# An antibody Fv against a saccharopine dehydrogenase NADP-binding domain

The target is a saccharopine dehydrogenase NADP-binding domain-containing protein from Vagococcus fluvialis, possibly just one domain of it. The binder is an antibody Fv.

Target sequence: MKNKLLIIGGHGAVGSIILKDLIRKGIPESKIVIAGRNKEKMAAFIKKEKLAIDYLTLDIHQPVDKEVLKDIRMILMCIDQVGTEFVSELINLKIDYVDIYS

Starting design: VH: QVHLVQSGAEVKEPGSSVTVSCKASGGSFSDYPISWVRQAPGQGLEWMGGIFPMFDYTTSAQRFQGRVTFTADESTTTVYMDLSSLRSDDTAVYYCARGDQGDFYFLLSGSYYYLASWGQGTLVTVSS VL: EIVMTQSPATLSLSSGERATLSCRASRSVDNYLAWYQQKPGQAPRLLIYDASNLATGFSARFAGSGSGTEFTLTISSLQSEDSAIYYCQQNYEPPSWTFGQGTKVEIK

Predicted starting complex, target first:
């Protein structure tokens, strides 16, 4: 059941613009998840923007918990990162990955 | 280059249902939404709705809600439009259409949503 | 839903003239507007996307412009093969990516 879009940094400056544009284009909010390290900031962002999306607490510098990503079809990376370890884990999970900084 | 091939013409009685198929080849199937657009004789284009296979969701224009259903079969790369409770003003050519598969990561680009590729059209005639 | 209104309904011009087609949206659609060309008995062809980007396979004689609620398609030197019906479509707001009613372009 991999049918959701995960936006890492979706509550940030760049990520929120992309998120809102995708919703306007017709991607259902129920299919969108944002991720980051700070759950309080993500929850506050969702409440402020009156969105019906989910969030995940995720640190891209830690090992990937595949159960957390089980429903994710595609990841948009909207924060600047270093290293390739996270991307390698996504290949093993067959999750499509788009990095807007590369 | 994606190619969209539709099922053949149909003649239907009022009150019945019709299914039009649209087989996609030559491109990624599940990554792009497929829209349905109809055109009554001598009339303009009318967007009916569509299916977004990647996200397993459908949407339809308000005037068709409750009468139209879109489904996809990934194993045959085919999309179906089912229109029920047919009436004479549903007589039209029905097109499937989708965006161009050009550059990588098109979810973020406008060309993903514009209808660059069109099927040949399927005439559905609802007899009065 | 966003209503798209095209004018004129029919535009009759001589070969070589400049054709100007208008499309107005009932609410802002930013630059999320496409133009399509349709000849008799054929499916529409995507001509312009994102208000001003020319689709592959069309001459640079075609140009799109505008944003917000007012959009224009211009054909700088009308050729016989440009005789068709032209539709605008907004892709700003689902679930109704609505089309205009069309402008028929004819060569005298």
């Amino acid at each position: 059941m991999k049918n959701k879009l995960l936006i890492i940094g979706g509550h940030g400056a760049v990520g929120s613009i992309i998120l809102k544009d995708l919703i306007r284009k017709g991607i259902p909010e129920s299919k969108i998840v944002i991720a980051g390290r700070n759950k309080e900031k993500m929850a506050a962002f969702i409440k402020k923007e009156k969105l019906a999306i989910d969030y995940l607490t995720l640190d891209i510098h830690q090992p990937v918990d595949k159960e957390v990503l089980k429903d994710i079809r595609m990841i948009l990376m909207c924060i600047d990162q270093v290293g390739t370890e996270f991307v390698s884990e996504l290949i093993n999970l067959k999750i499509d990955y788009v990095d807007i900084y590369s | 280059q994606v190619h969209l091939v539709q099922s053949g013409a149909e003649v239907k009685e009022p009150g019945s249902s019709v299914t039009v198929s649209c087989k996609a080849s030559g491109g990624s199937f599940s990554d792009y939404p497929i829209s349905w657009v109809r055109q009554a004789p001598g009339q303009g284009l009318e967007w009916m709705g569509g299916i977004f296979p990647m996200f397993d969701y459908t949407t339809s224009a308000q005037r068709f809600q409750g009468r139209v259903t879109f489904t996809a079969d990934e194993s045959t790369t085919t999309v179906y439009m089912d229109l029920s409770s047919l009436r004479s003003d549903d007589t039209a050519v029905y097109y499937c259409a989708r965006g161009d598969q050009g550059d990588f990561y098109f979810l973020l680009s406008g060309s993903y949503y514009y209808l660059a590729s069109w099927g040949q059209g399927t005439l559905v005639t609802v007899s009065s | 839903e966003i209503v798209m209104t095209q004018s004129p309904a029919t535009l009759s011009l001589s070969s070589g003239e400049r054709a100007t087609l208008s499309c107005r949206a009932s609410r802002s659609v930013d630059n999320y507007l496409a133009w399509y060309q349709q000849k008799p008995g054929q499916a529409p062809r995507l001509l312009i996307y994102d208000a001003s980007n020319l689709a592959t396979g069309f001459s640079a004689r075609f140009a799109g412009s505008g944003s917000g609620t007012e959009f224009t398609l211009t054909i700088s030197s009308l050729q016989s093969e440009d005789s068709a019906i032209y539709y605008c479509q907004q892709n700003y707001e689902p679930p109704s990516w609505t089309f205009g009613q069309g402008t028929k372009v004819e060569i005298k």

The site spans a helix bearing D21, L22, R24 and K25, a stretch from G26 to K31, and strand residues including L5, M74, D96 and V98, with R73 on an adjoining loop. Binder residues are marked HC (heavy chain) or LC (light chain) and numbered sequentially along each chain; unmarked residues are the target's. Every structure and outcome here is computed, and none is measured.

## HC M54E

The flag on HC M54E is a large predicted loss of affinity. The CDR-H2 methionine rests against R73 and M74, whereas the glutamate variant yields no reliable pose. Glutamate might seem a natural partner for R73, but this spot probably needs a nonpolar side chain.

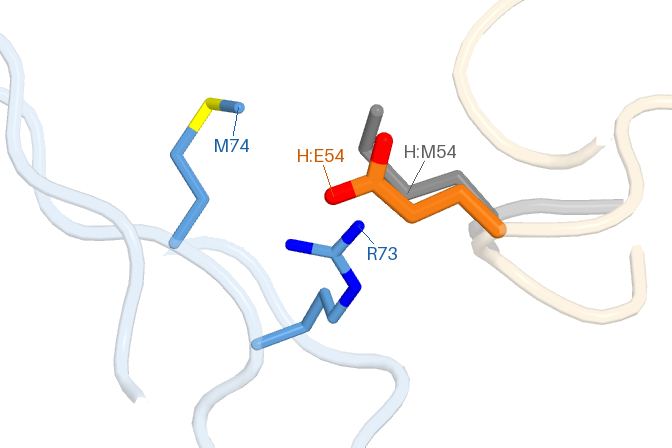
HC M54E overlaid on the earlier pose near R73 and M74, with the old side chain gray, the new one orange and target residues blue. These views use one predicted model apiece and draw its polar contacts as dashes; a bond that most other predictions lack is treated as absent in the text.

## HC Y57V

The takeaway for HC Y57V is that predicted binding holds steady. The CDR-H2 tyrosine lies against P28; valine keeps that contact and adds K31 without clear benefit. The starting design remains the running best.

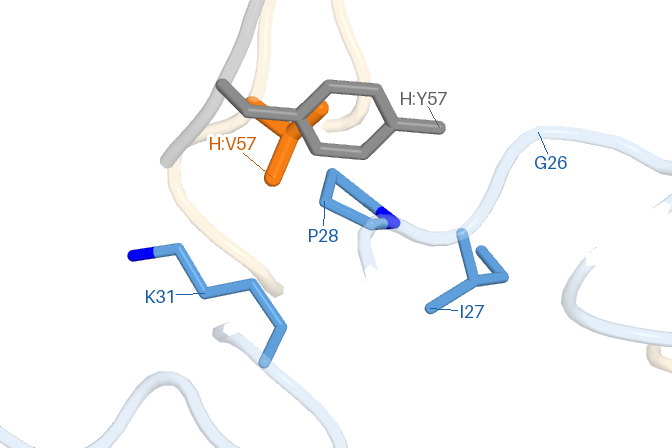
HC Y57V beside G26, I27, P28 and K31.

## HC D56E and LC Y32I

Against the running best, HC D56E with LC Y32I is computed to be about equivalent. In CDR-H2, glutamate leans on N3, which aspartate only grazes. In CDR-L1, isoleucine gives up tyrosine's hydrogen bonds to D21 and R24, and the HC D31 salt bridge to R73 also goes. These bonds may be dispensable, or the substitutions may offset each other. Neither is kept.

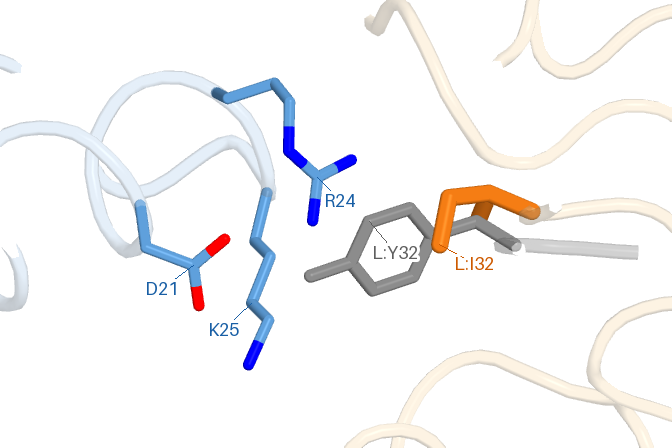
LC Y32I beside D21, R24 and K25.

## HC F55W

HC F55W is flagged as making little difference to predicted affinity. Phenylalanine in CDR-H2 touches I27 and K31. Tryptophan also reaches N3, K4, L5 and P28, but loses the backbone hydrogen bond to K31, which may cancel the broader contact. Phenylalanine stays.

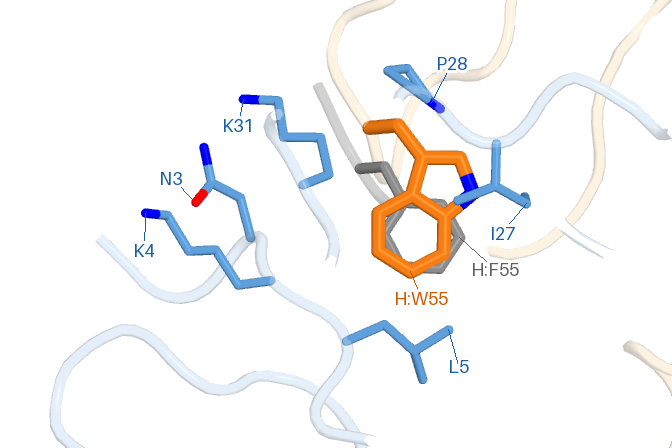
HC F55W among N3, K4, L5, I27, P28 and K31.

## HC Y113V

With HC Y113V, modelled binding is essentially unchanged. Both side chains at this CDR-H3 position sit against K25, suggesting that a small nonpolar group can stand in for the ring. The substitution is not adopted.

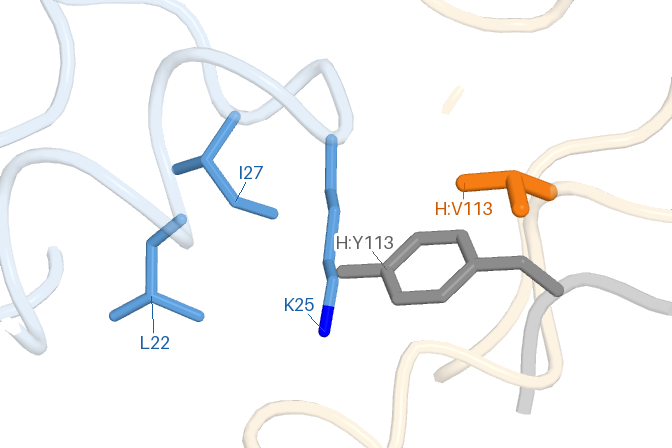
HC Y113V near L22, K25 and I27.

## HC Y57F

Compared with the running best, HC Y57F is predicted to be far better, and it is carried forward. Tyrosine meets only P28, while phenylalanine covers I27, P28 and K31. HC F55 gains K4 and M74, and HC D56 forms a backbone hydrogen bond to K31. Losing the hydroxyl plausibly lets the ring settle onto the nonpolar loop. Valine brought no such gain, so the ring seems to matter too.

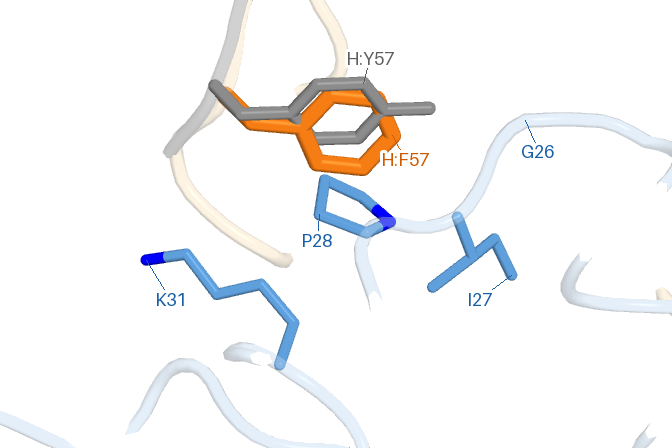
HC Y57F beside G26, I27, P28 and K31.

## HC Y113E

The flag on HC Y113E is a predicted drop in affinity. Tyrosine lies against K25, but glutamate makes no lasting target contact despite its complementary charge. HC F57 also loses K31, and the running best stands.

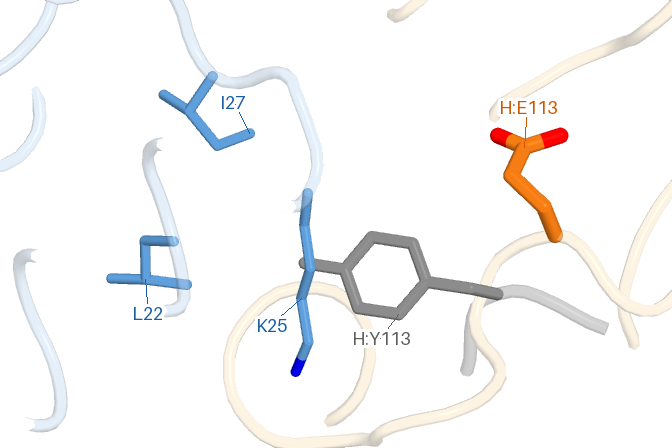
HC Y113E near L22, K25 and I27.

## HC F104L

The takeaway for HC F104L is improved predicted binding, making this the running best. The CDR-H3 phenylalanine presses on D96 and V98, while leucine only brushes V98. The contacts do not explain the gain.

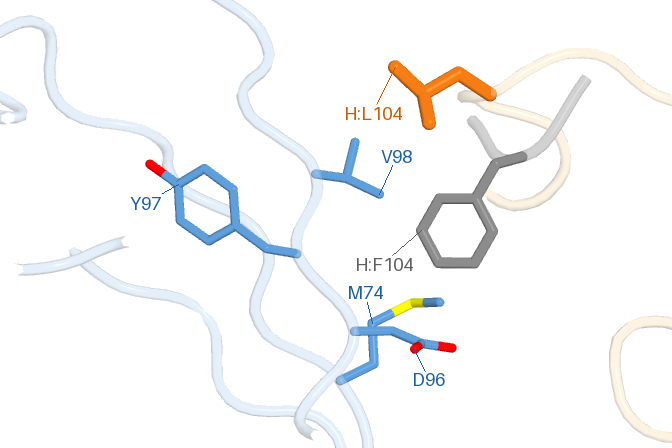
HC F104L near M74, D96, Y97 and V98.

## HC Y113E with HC L104 in place

Set against the updated running best, HC Y113E again computes as worse. Contact with K25 disappears, as does that of HC F57 with K31. A salt bridge gained between HC D31 and R73 does not make up the difference.

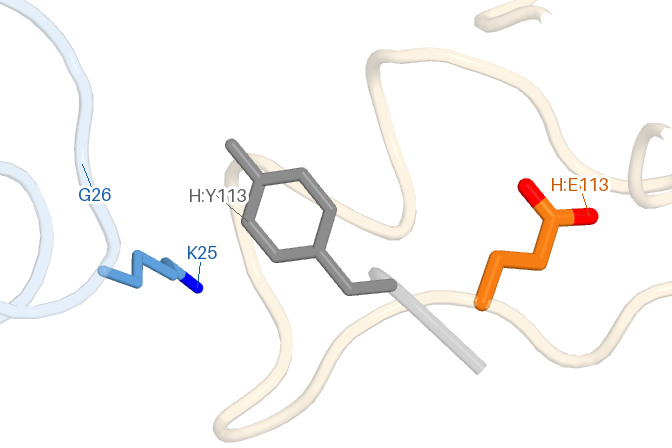
HC Y113E near K25 and G26.

## HC L107S

HC L107S is flagged for a large fall in predicted affinity. Serine keeps this CDR-H3 position's backbone hydrogen bond to K25 but loses leucine's contact with M74, and HC S109 loses its own backbone bond to K25. Leucine probably anchors the loop on nonpolar surface that a short, polar side chain cannot cover.

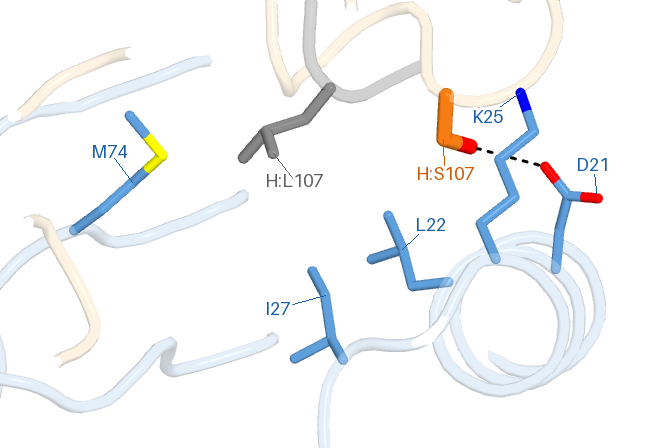
HC L107S among D21, L22, K25, I27 and M74.

## HC F57Y

With HC F57Y, predicted binding deteriorates sharply. Restoring the hydroxyl shrinks a footprint spanning G26, I27, P28 and K31 to P28 alone, and the backbone hydrogen bonds of HC D56 and HC S109 are lost. This reversal supports the earlier reading, and phenylalanine stays.

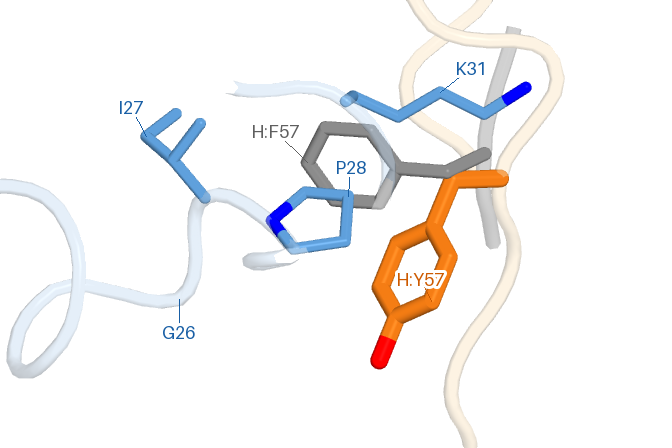
HC F57Y beside G26, I27, P28 and K31.

## HC Y113H

Relative to the running best, HC Y113H is modelled as worse. Histidine trades tyrosine's packing against K25 for a hydrogen bond to its backbone, and HC F57 again loses K31. With valine tolerated and glutamate not, nonpolar contact with the lysine appears to be what counts.

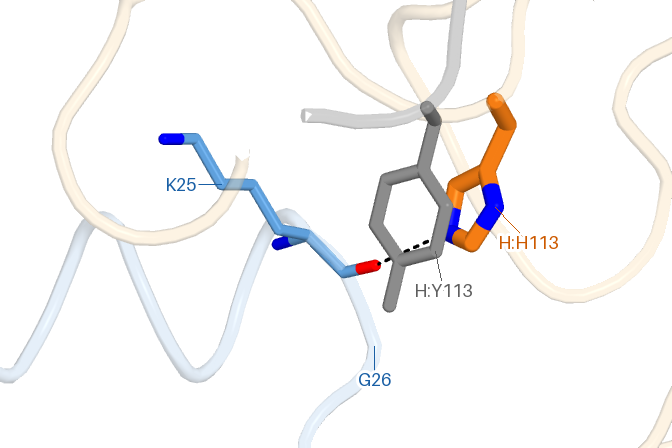
HC Y113H near K25 and G26.

## HC Y32G and HC G110S

The flag on HC Y32G with HC G110S is a predicted affinity gain, and both enter the running best. The CDR-H1 position has no steady target contact before or after, and in CDR-H3 serine loses glycine's faint touch on K25. Meanwhile HC L107 gains L5 and HC Y112 gains K25, as HC F57 and LC P94 leave G26. The effect may be indirect, through loop shape, and neither substitution can be credited alone.

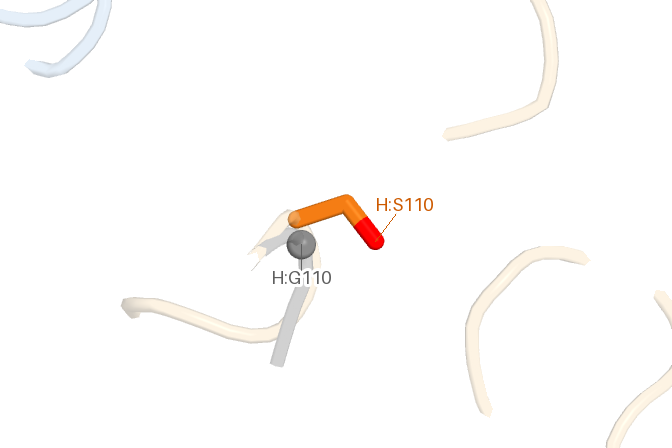
HC G110S, with no target residue close enough to draw.

## HC Y113E with HC G32 and HC S110 in place

The takeaway for HC Y113E in this background is once more weaker predicted binding. Glutamate fails to hold K25. HC F106 picks up K25 and I27, but HC L104 and HC Y105 lose contacts with D96, V98 and D99, suggesting that CDR-H3 shifts. Tyrosine stays.

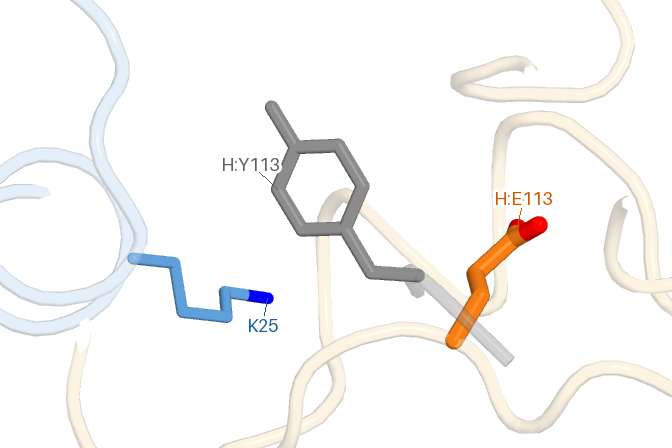
HC Y113E near K25.

## HC D31N

Against the running best, HC D31N is predicted to be roughly equivalent and is not kept. Neither side chain steadily touches the target from this CDR-H1 position, so the charge seems unimportant here.

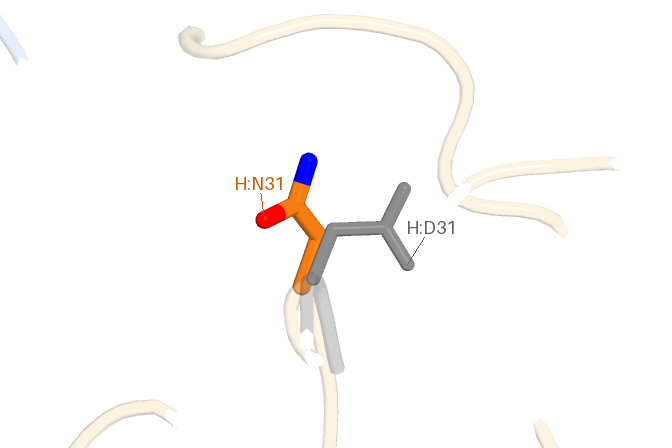
HC D31N, with no target residue close enough to draw.

## What this target wants from a binder

The best design carries HC Y32G, HC Y57F, HC F104L and HC G110S. It is predicted to bind far better than the start, with a confidently modelled interface.

Final design: VH: QVHLVQSGAEVKEPGSSVTVSCKASGGSFSDGPISWVRQAPGQGLEWMGGIFPMFDFTTSAQRFQGRVTFTADESTTTVYMDLSSLRSDDTAVYYCARGDQGDLYFLLSSSYYYLASWGQGTLVTVSS VL: EIVMTQSPATLSLSSGERATLSCRASRSVDNYLAWYQQKPGQAPRLLIYDASNLATGFSARFAGSGSGTEFTLTISSLQSEDSAIYYCQQNYEPPSWTFGQGTKVEIK

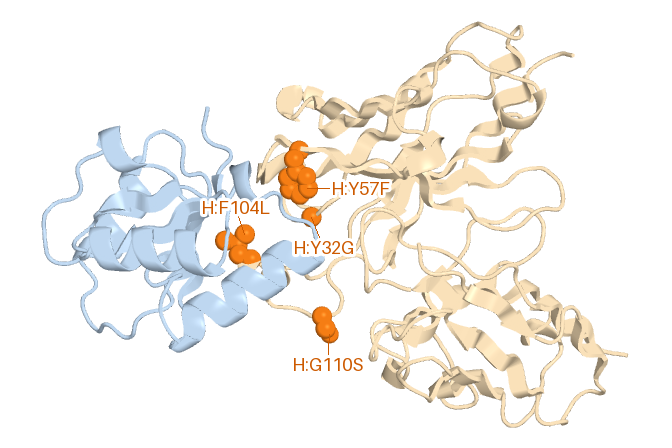
The final complex, with the target pale blue, the binder pale orange and side chains that differ from the start as orange spheres.

The predictions favor nonpolar side chains on this charge-rich site. In CDR-H2, that means HC M54 against R73 and M74, an aromatic ring at HC 55, and phenylalanine at HC 57 over I27, P28 and K31. In CDR-H3, they favor HC L107 against L5, L22 and M74, tyrosine or valine at HC 113 against K25, and leucine over phenylalanine at HC 104. Backbone hydrogen bonds to K25 and K31 accompany this packing, while LC Y32 and LC Y92 engage R24.

The same predictions argue against glutamate at HC 54 or HC 113, even beside positive charges, and against histidine at HC 113, serine at HC 107 and tyrosine at HC 57. Extra contacts alone do not assure a predicted gain.